The site on 4a-hydroxytetrahydrobiopterin dehydratase poses a problem of mixed chemistry. Aromatic and aliphatic side chains lie among acids, lysines and loop backbone, so a binder must cover greasy surface while finding partners for the polar groups it takes away from water. The binder here is a 119-residue nanobody.

The target sequence is: MQWNELNNTITKTFEFNSYLDGIDFVNEVANLAEQENHHPDIEIVYCKVTISLTTHDVGGLTDKDYKLAKLIDDLNI

The starting nanobody is: EVQLVESGGGLVQPGGSLRLSCAASGFTPGTYEMSWVRQAPGKGLEWVSYIVDEYDFINYADSVKGRFTISRDNSKNTLYLQMNSLRAEDTASYYCARHIVDDRDHVVWGQGTLVTVSS

Folding the sequences together gives this model.
């Protein structure tokens, strides 16, 4: 699944076999966000986790957004 | 100075395939977005696909998803657009574009290559 770009934001939904697997993923994303000092919006709905990235102070997409998206994709789910 | 040169356009029947190339030269350091944009006769520009080179981040317009594939070679000097299942509405001049991700105001454009899909 590719990241979807809409309104200067890239968004991707990840699906998990269990609720707690989704929470573990969220914790891994949070660690990456702290490491990169760049924090996505995270939405958890049951076993689906939706990550949205943008750079608010620019009002659009920057290198930080694409870098974090790749780091998130490289997580072993 | 960055220069972009497209090639591979031509006449093809509906349902056929073409592969476009965009050769880039004159690099400066940076993380680049490289794009394909098309202009049908008498119409405005329509974005087709892009790749953010450093991260292999790829996106497509809905009108071409599943039919077109953007890629680049190992040297990262050439961008490709593989166009399959071509339709009459794909008839357009196809342009390659490139800019540094954080510098969207300074886009370099190629001269374009014409694709005609016709019986």
């Amino acid at each position: 699944m590719q990241w979807n770009e809409l309104n200067n934001t890239i968004t991707k939904t990840f699906e998990f076999n269990s609720y707690l697997d989704g929470i573990d993923f969220v914790n891994e994303v949070a660690n990456l966000a702290e490491q990169e000092n760049h924090h996505p919006d995270i939405e958890i709905v049951y076993c689906k986790v939706t990550i949205s990235l943008t750079t608010h102070d620019v009002g659009g997409l920057t290198d930080k957004d694409y870098k974090l998206a790749k780091l998130i994709d490289d997580l072993n789910i | 100075e960055v220069q972009l040169v497209e090639s591979g356009g031509g006449l093809v029947q509906p349902g056929g395939s073409l592969r476009l190339s965009c050769a880039a030269s004159g690099f400066t350091p940076g993380t680049y977005e490289m794009s394909w944009v098309r202009q049908a006769p008498g119409k405005g520009l329509e974005w087709v696909s892009y790749i953010v080179d450093e991260y292999d981040f790829i996106n497509y317009a809905d009108s071409v998803k599943g039919r077109f594939t953007i890629s680049r070679d190992n040297s990262k000097n050439t961008l490709y657009l593989q166009m399959n299942s071509l339709r009459a509405e794909d008839t357009a001049s196809y342009y390659c574009a490139r800019h540094i991700v954080d510098d969207r105001d300074h886009v370099v454009w190629g001269q374009g290559t014409l694709v005609t899909v016709s019986s």

All structures and changes in binding described here come from computation, and none was measured in the lab. Residues are numbered sequentially along each chain, without an antibody numbering scheme.

In the starting model, the binder's CDR2 lays V52, Y55 and F57 against a target helix around Y66, while its Y50 reaches target E5. From CDR3, V101 and D102 meet the start of that helix. Each trial modifies the best design so far, called the parent.

Trial 1 combines Y55T and R104K. The binder's Y55 hydrogen-bonds to target D63 and lies against D63, Y66, K67 and K70, whereas R104, in CDR3, only grazes L61 and Y66. The result is a large predicted loss, with no reliable placement of the nanobody. Threonine is probably too short to replace the ring, although the two substitutions cannot be separated here.

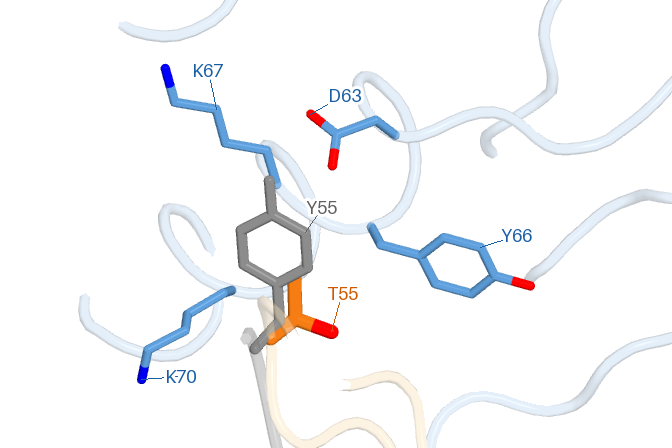
Y55T laid onto the parent's pose near target D63, Y66, K67 and K70, with the old side chain gray, the new one orange and target residues blue. Throughout, dashed lines are the polar contacts of just the one model drawn; the text counts only contacts that most of the models share.

Trial 2 pairs T31V with D102Y. T31, in CDR1, brushes target D63, and D102 hydrogen-bonds to that residue's backbone. The pair is expected to hurt. V31 now rests against D63 and Y102 against T62, and the binder's N59 and Y60 pick up target Q2, but both D102 and Y55 lose their bonds to D63. The added contact may be poor payment for those hydrogen bonds.

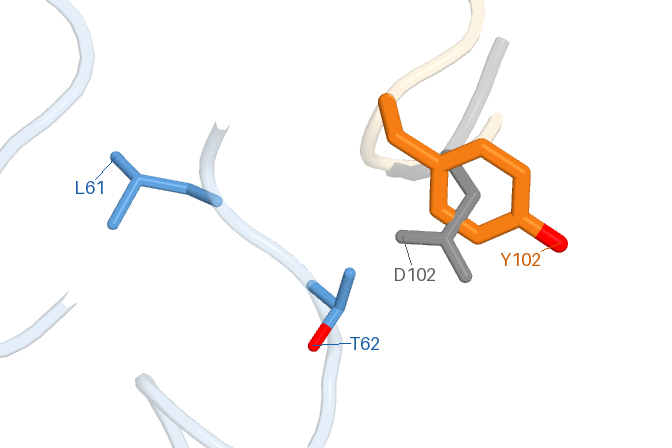
D102Y near target L61 and T62, with the old binder laid onto the new pose.

Trial 3 makes N59T in CDR2, where the asparagine lightly touches target W3, N4 and E5. This variant is a far poorer predicted binder, and its position on the target is uncertain. Such faint contacts do not explain so large an effect.

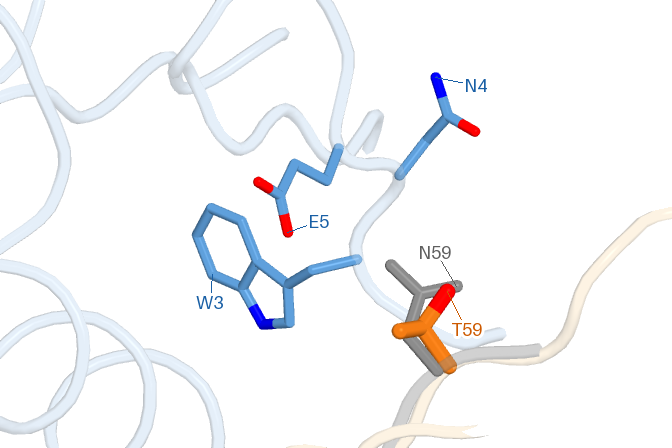
N59T laid onto the parent's pose beside target W3, N4 and E5.

Trial 4, Y50F, removes the hydroxyl from a binder tyrosine that sits against target E5 and hydrogen-bonds to it. This is predicted to weaken binding greatly, and no dependable pose emerges. Since the ring remains, the likely cause is that the glutamate loses its hydrogen-bond donor.

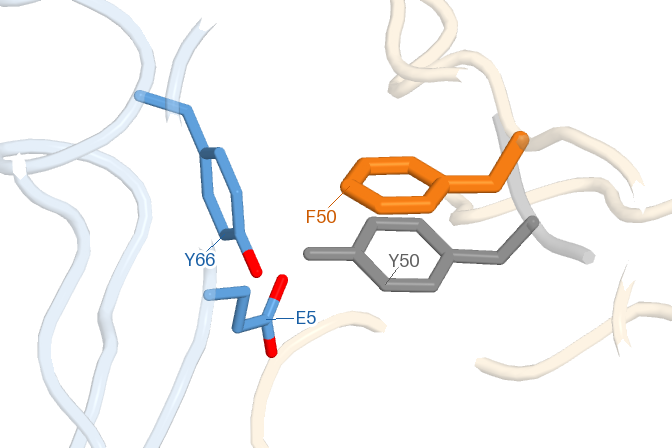
Y50F with target E5 and Y66.

Trial 5 takes Y50F together with I58V, changing both the partner of target E5 and a CDR2 isoleucine that skims Q2. The predicted loss is again large, and the docking unreliable. Y50F suffices for that, so we learn only that valine offers no rescue.

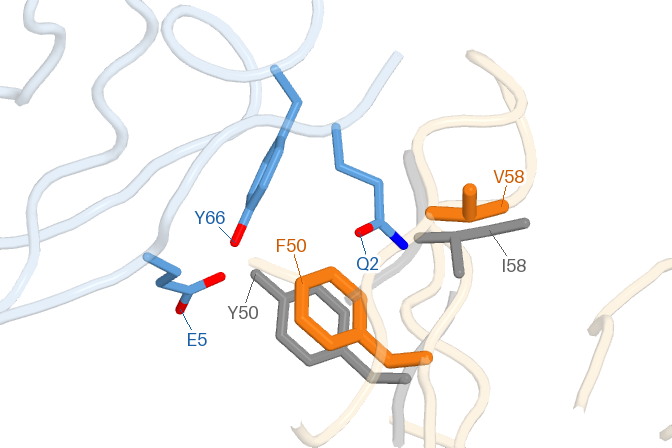
Y50F and I58V with target Q2, E5 and Y66.

Trial 6 is Y55R, replacing the ring that spans target D63, Y66, K67 and K70. It is expected to hurt badly, and the model settles on no clear arrangement. Arginine could in principle pair with D63, but it is flexible and would bring positive charge near the lysines.

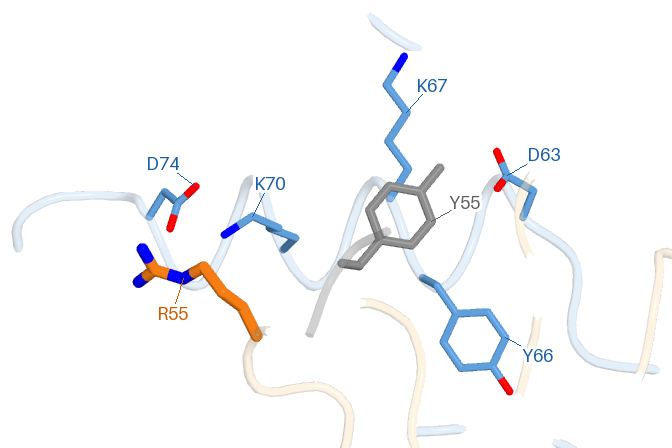
Y55R laid onto the parent's pose among target D63, Y66, K67, K70 and D74.

Trial 7 introduces F57Y and I58F. The binder's F57 nestles among target W3, I10, Y66 and A69, while I58 has only a glancing contact with Q2. Binding is predicted to weaken sharply, leaving the pose in doubt. A hydroxyl may be unwelcome in that greasy patch, or the extra bulk at 58 may disturb CDR2.

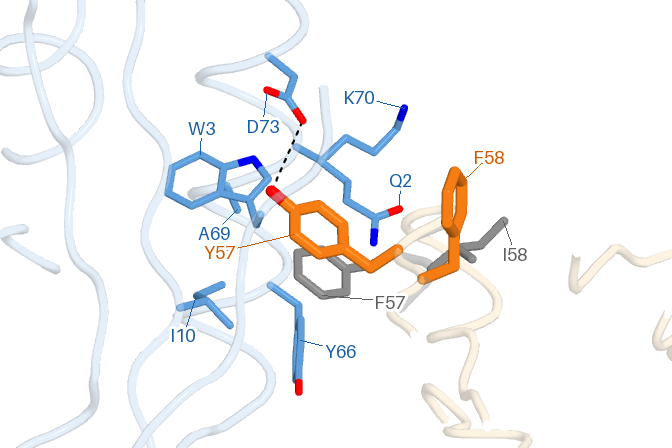
F57Y and I58F with target Q2, W3, I10, Y66, A69, K70 and D73.

Trial 8 joins E33K to N59T. E33, in CDR1, just reaches target Y66, and N59 brushes W3, N4 and E5. The pair brings a large predicted gain and becomes the parent. T59 hydrogen-bonds to the backbone of W3, while K33 makes no steady target contact. Elsewhere, the binder's Y50 gains a hydrogen bond to Y66, its D56 a salt bridge with K70, and its framework K65 a hydrogen bond to N4.

Because N59T alone was a predicted loss, E33K matters in this combination, though it may not suffice by itself. Perhaps reversing the charge eases the approach to the site's acidic residues, letting the other contacts form.

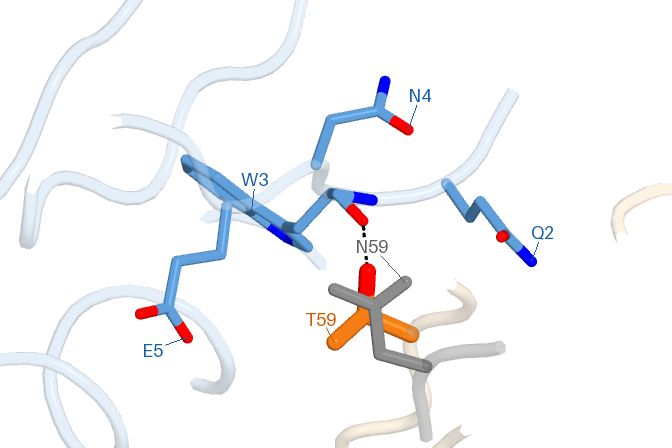
N59T beside target Q2, W3, N4 and E5.

Trial 9 tests T31V alone, in a parent whose T31 now hydrogen-bonds to target D63. The substitution is expected to help and is carried forward. V31 only brushes D63, so the contacts offer no clear reason. The result hints that D102Y caused the loss in trial 2, though the parents differ.

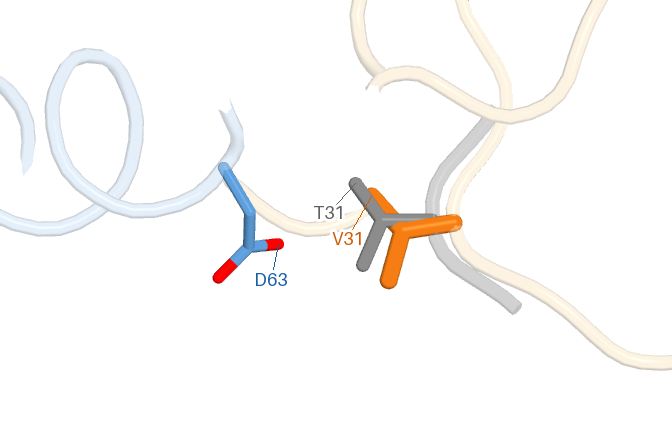
T31V beside target D63.

Trial 10 makes M34D in CDR1 and H99N in CDR3, where neither residue steadily touches the target. The variant is a better predicted binder, and both substitutions are kept. The new residues also lack steady target contacts, so any effect is presumably indirect, and neither can be credited alone. Position 34 usually faces an antibody domain's core, so an aspartate there would call for a check on folding.

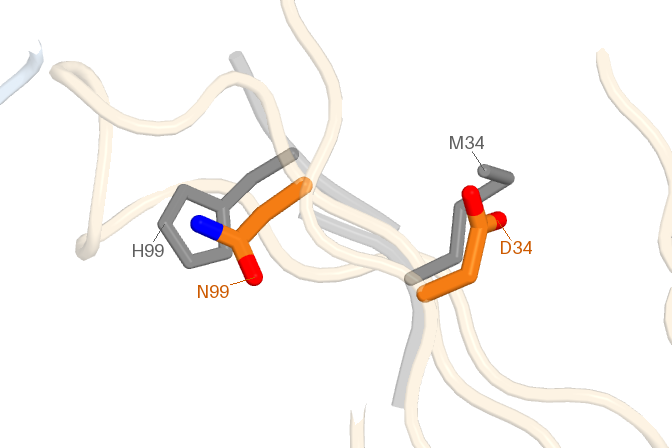
M34D and H99N, with no target residue close enough to be drawn.

Trial 11, Y55G, strips away the side chain that bonds to target D63 and covers Y66, K67 and K70. A large predicted loss follows, with no trustworthy pose. Glycine supplies neither ring nor hydroxyl, and it may also loosen the loop.

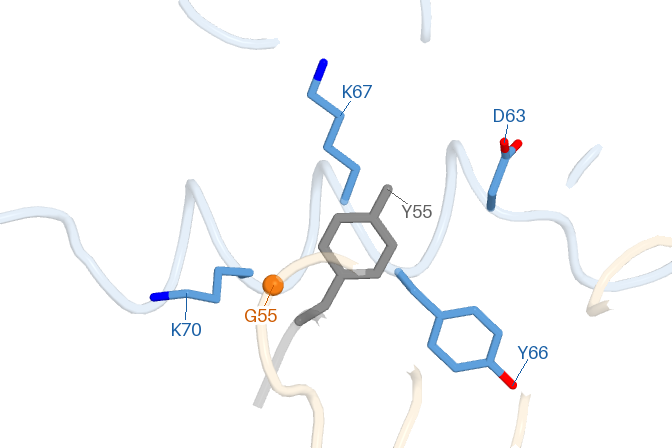
Y55G with target D63, Y66, K67 and K70.

Trial 12 tries Y55Q at the same tyrosine, the partner of target D63 and its helical neighbours. This too is predicted to weaken binding greatly. Q55 still touches Y66 and K67, but the bond to D63 disappears, as do the links from binder D56 to K70 and from binder K65 to N4. The binder's D102 also ends up near the like charge of D63. Together, the variants at 55 suggest that a broad, rigid ring bearing a hydroxyl holds this region in register.

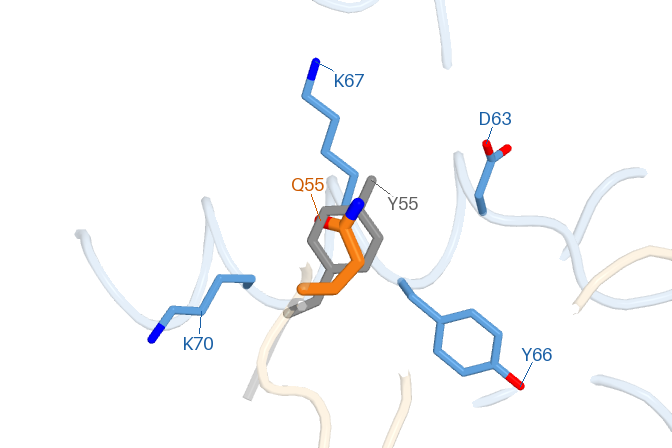
Q55 in place of the tyrosine (Y55Q), with target D63, Y66, K67 and K70.

Trial 13 is R104S, shortening a binder arginine that now skims target N8 and the stretch from V58 to L61. Predicted binding is essentially unchanged, and the parent stays. Serine makes no steady contact, which suggests that the arginine contributes little.

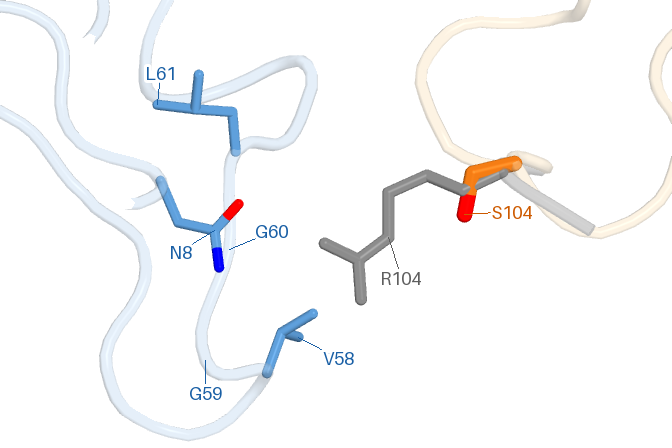
R104S near target N8, V58, G59, G60 and L61.

Trial 14 makes I58L, where the binder's isoleucine lightly touches target W3. The variant is about as good a predicted binder as the parent and is not adopted. Leucine grazes Q2 and W3, as befits an exchange of similar side chains at the rim.

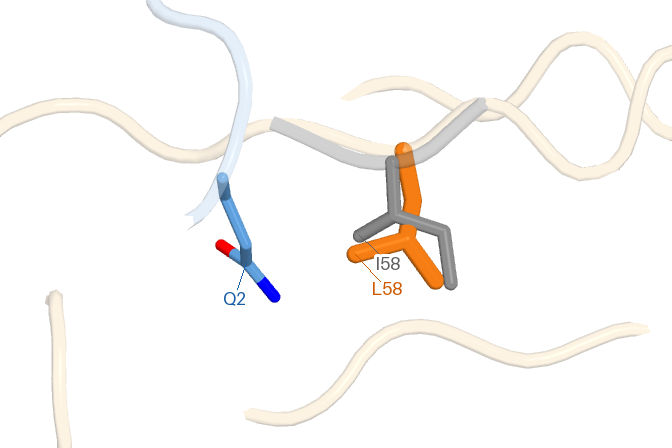
I58L beside target Q2.

Trial 15, R104Y, returns to the arginine lying loosely along target N8 and V58 to L61. It is expected to hurt. Y104 does hydrogen-bond to the backbone of L61, and the binder's V101 gains contact with D63. These additions do not explain the loss, though a rigid ring might strain CDR3.

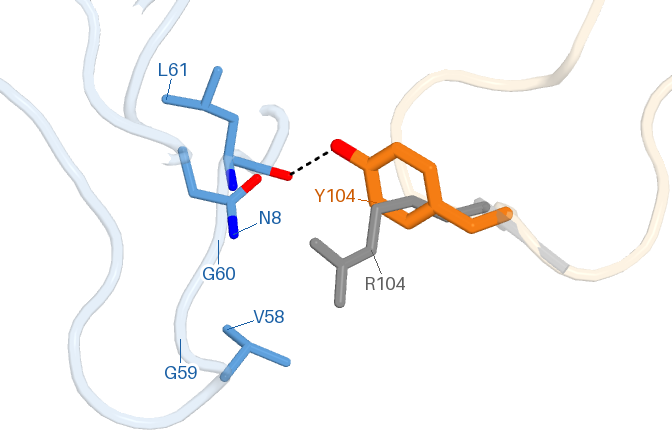
R104Y near target N8, V58, G59, G60 and L61.

Trial 16 combines F57Y, in the patch formed by target W3, I10, Y66 and A69, with R104V, at the loosely touching arginine. The outcome is a predicted loss. Y57 keeps W3, I10 and Y66 but gives up A69, and V104 has no steady contact. Since serine was tolerated at 104, the added hydroxyl is the likelier cause, but F57Y is never tested alone.

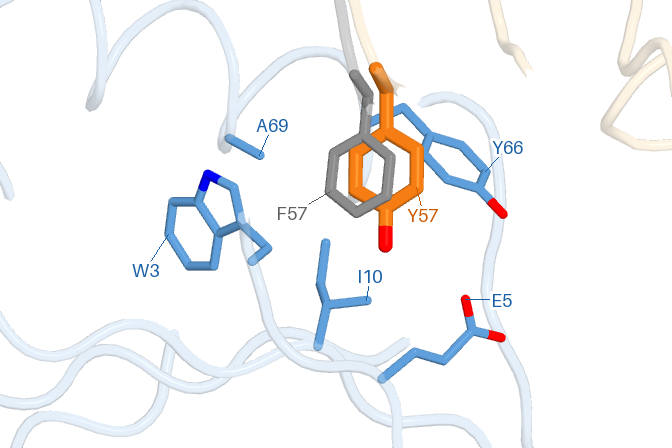
F57Y with target W3, E5, I10, Y66 and A69.

The best design overall comes from trial 10 and carries T31V, E33K, M34D, N59T and H99N. It is a far better predicted binder than the start, with a confidently modelled interface.

Its sequence is: EVQLVESGGGLVQPGGSLRLSCAASGFTPGVYKDSWVRQAPGKGLEWVSYIVDEYDFITYADSVKGRFTISRDNSKNTLYLQMNSLRAEDTASYYCARNIVDDRDHVVWGQGTLVTVSS

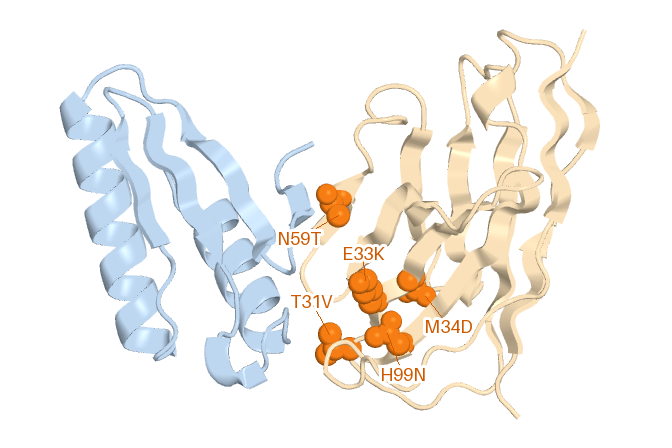
The final complex, with the target pale blue, the binder pale orange and side chains that differ from the start as orange spheres.

For this target, the predictions favor an aromatic CDR2 centred on target Y66. The binder needs tyrosine at 50, bonding to E5 and Y66, and tyrosine at 55, bonding to D63 and lying along the helix. Phenylalanine appears best at 57, against W3, I10 and A69, with V52 and V101 adding nonpolar cover on Y66.

Around this core, the modelled polar links run from binder D56 to K70, T59 to the W3 backbone, K65 to N4 and D102 to the D63 backbone. The predictions favor T59 together with K33, valine at 31, and D34 with N99 as a pair, while 58 tolerates leucine and 104 serine. They argue against removing the hydroxyl at 50, replacing the ring at 55 or placing tyrosine at 104, and less firmly against tyrosine at 57 or 102.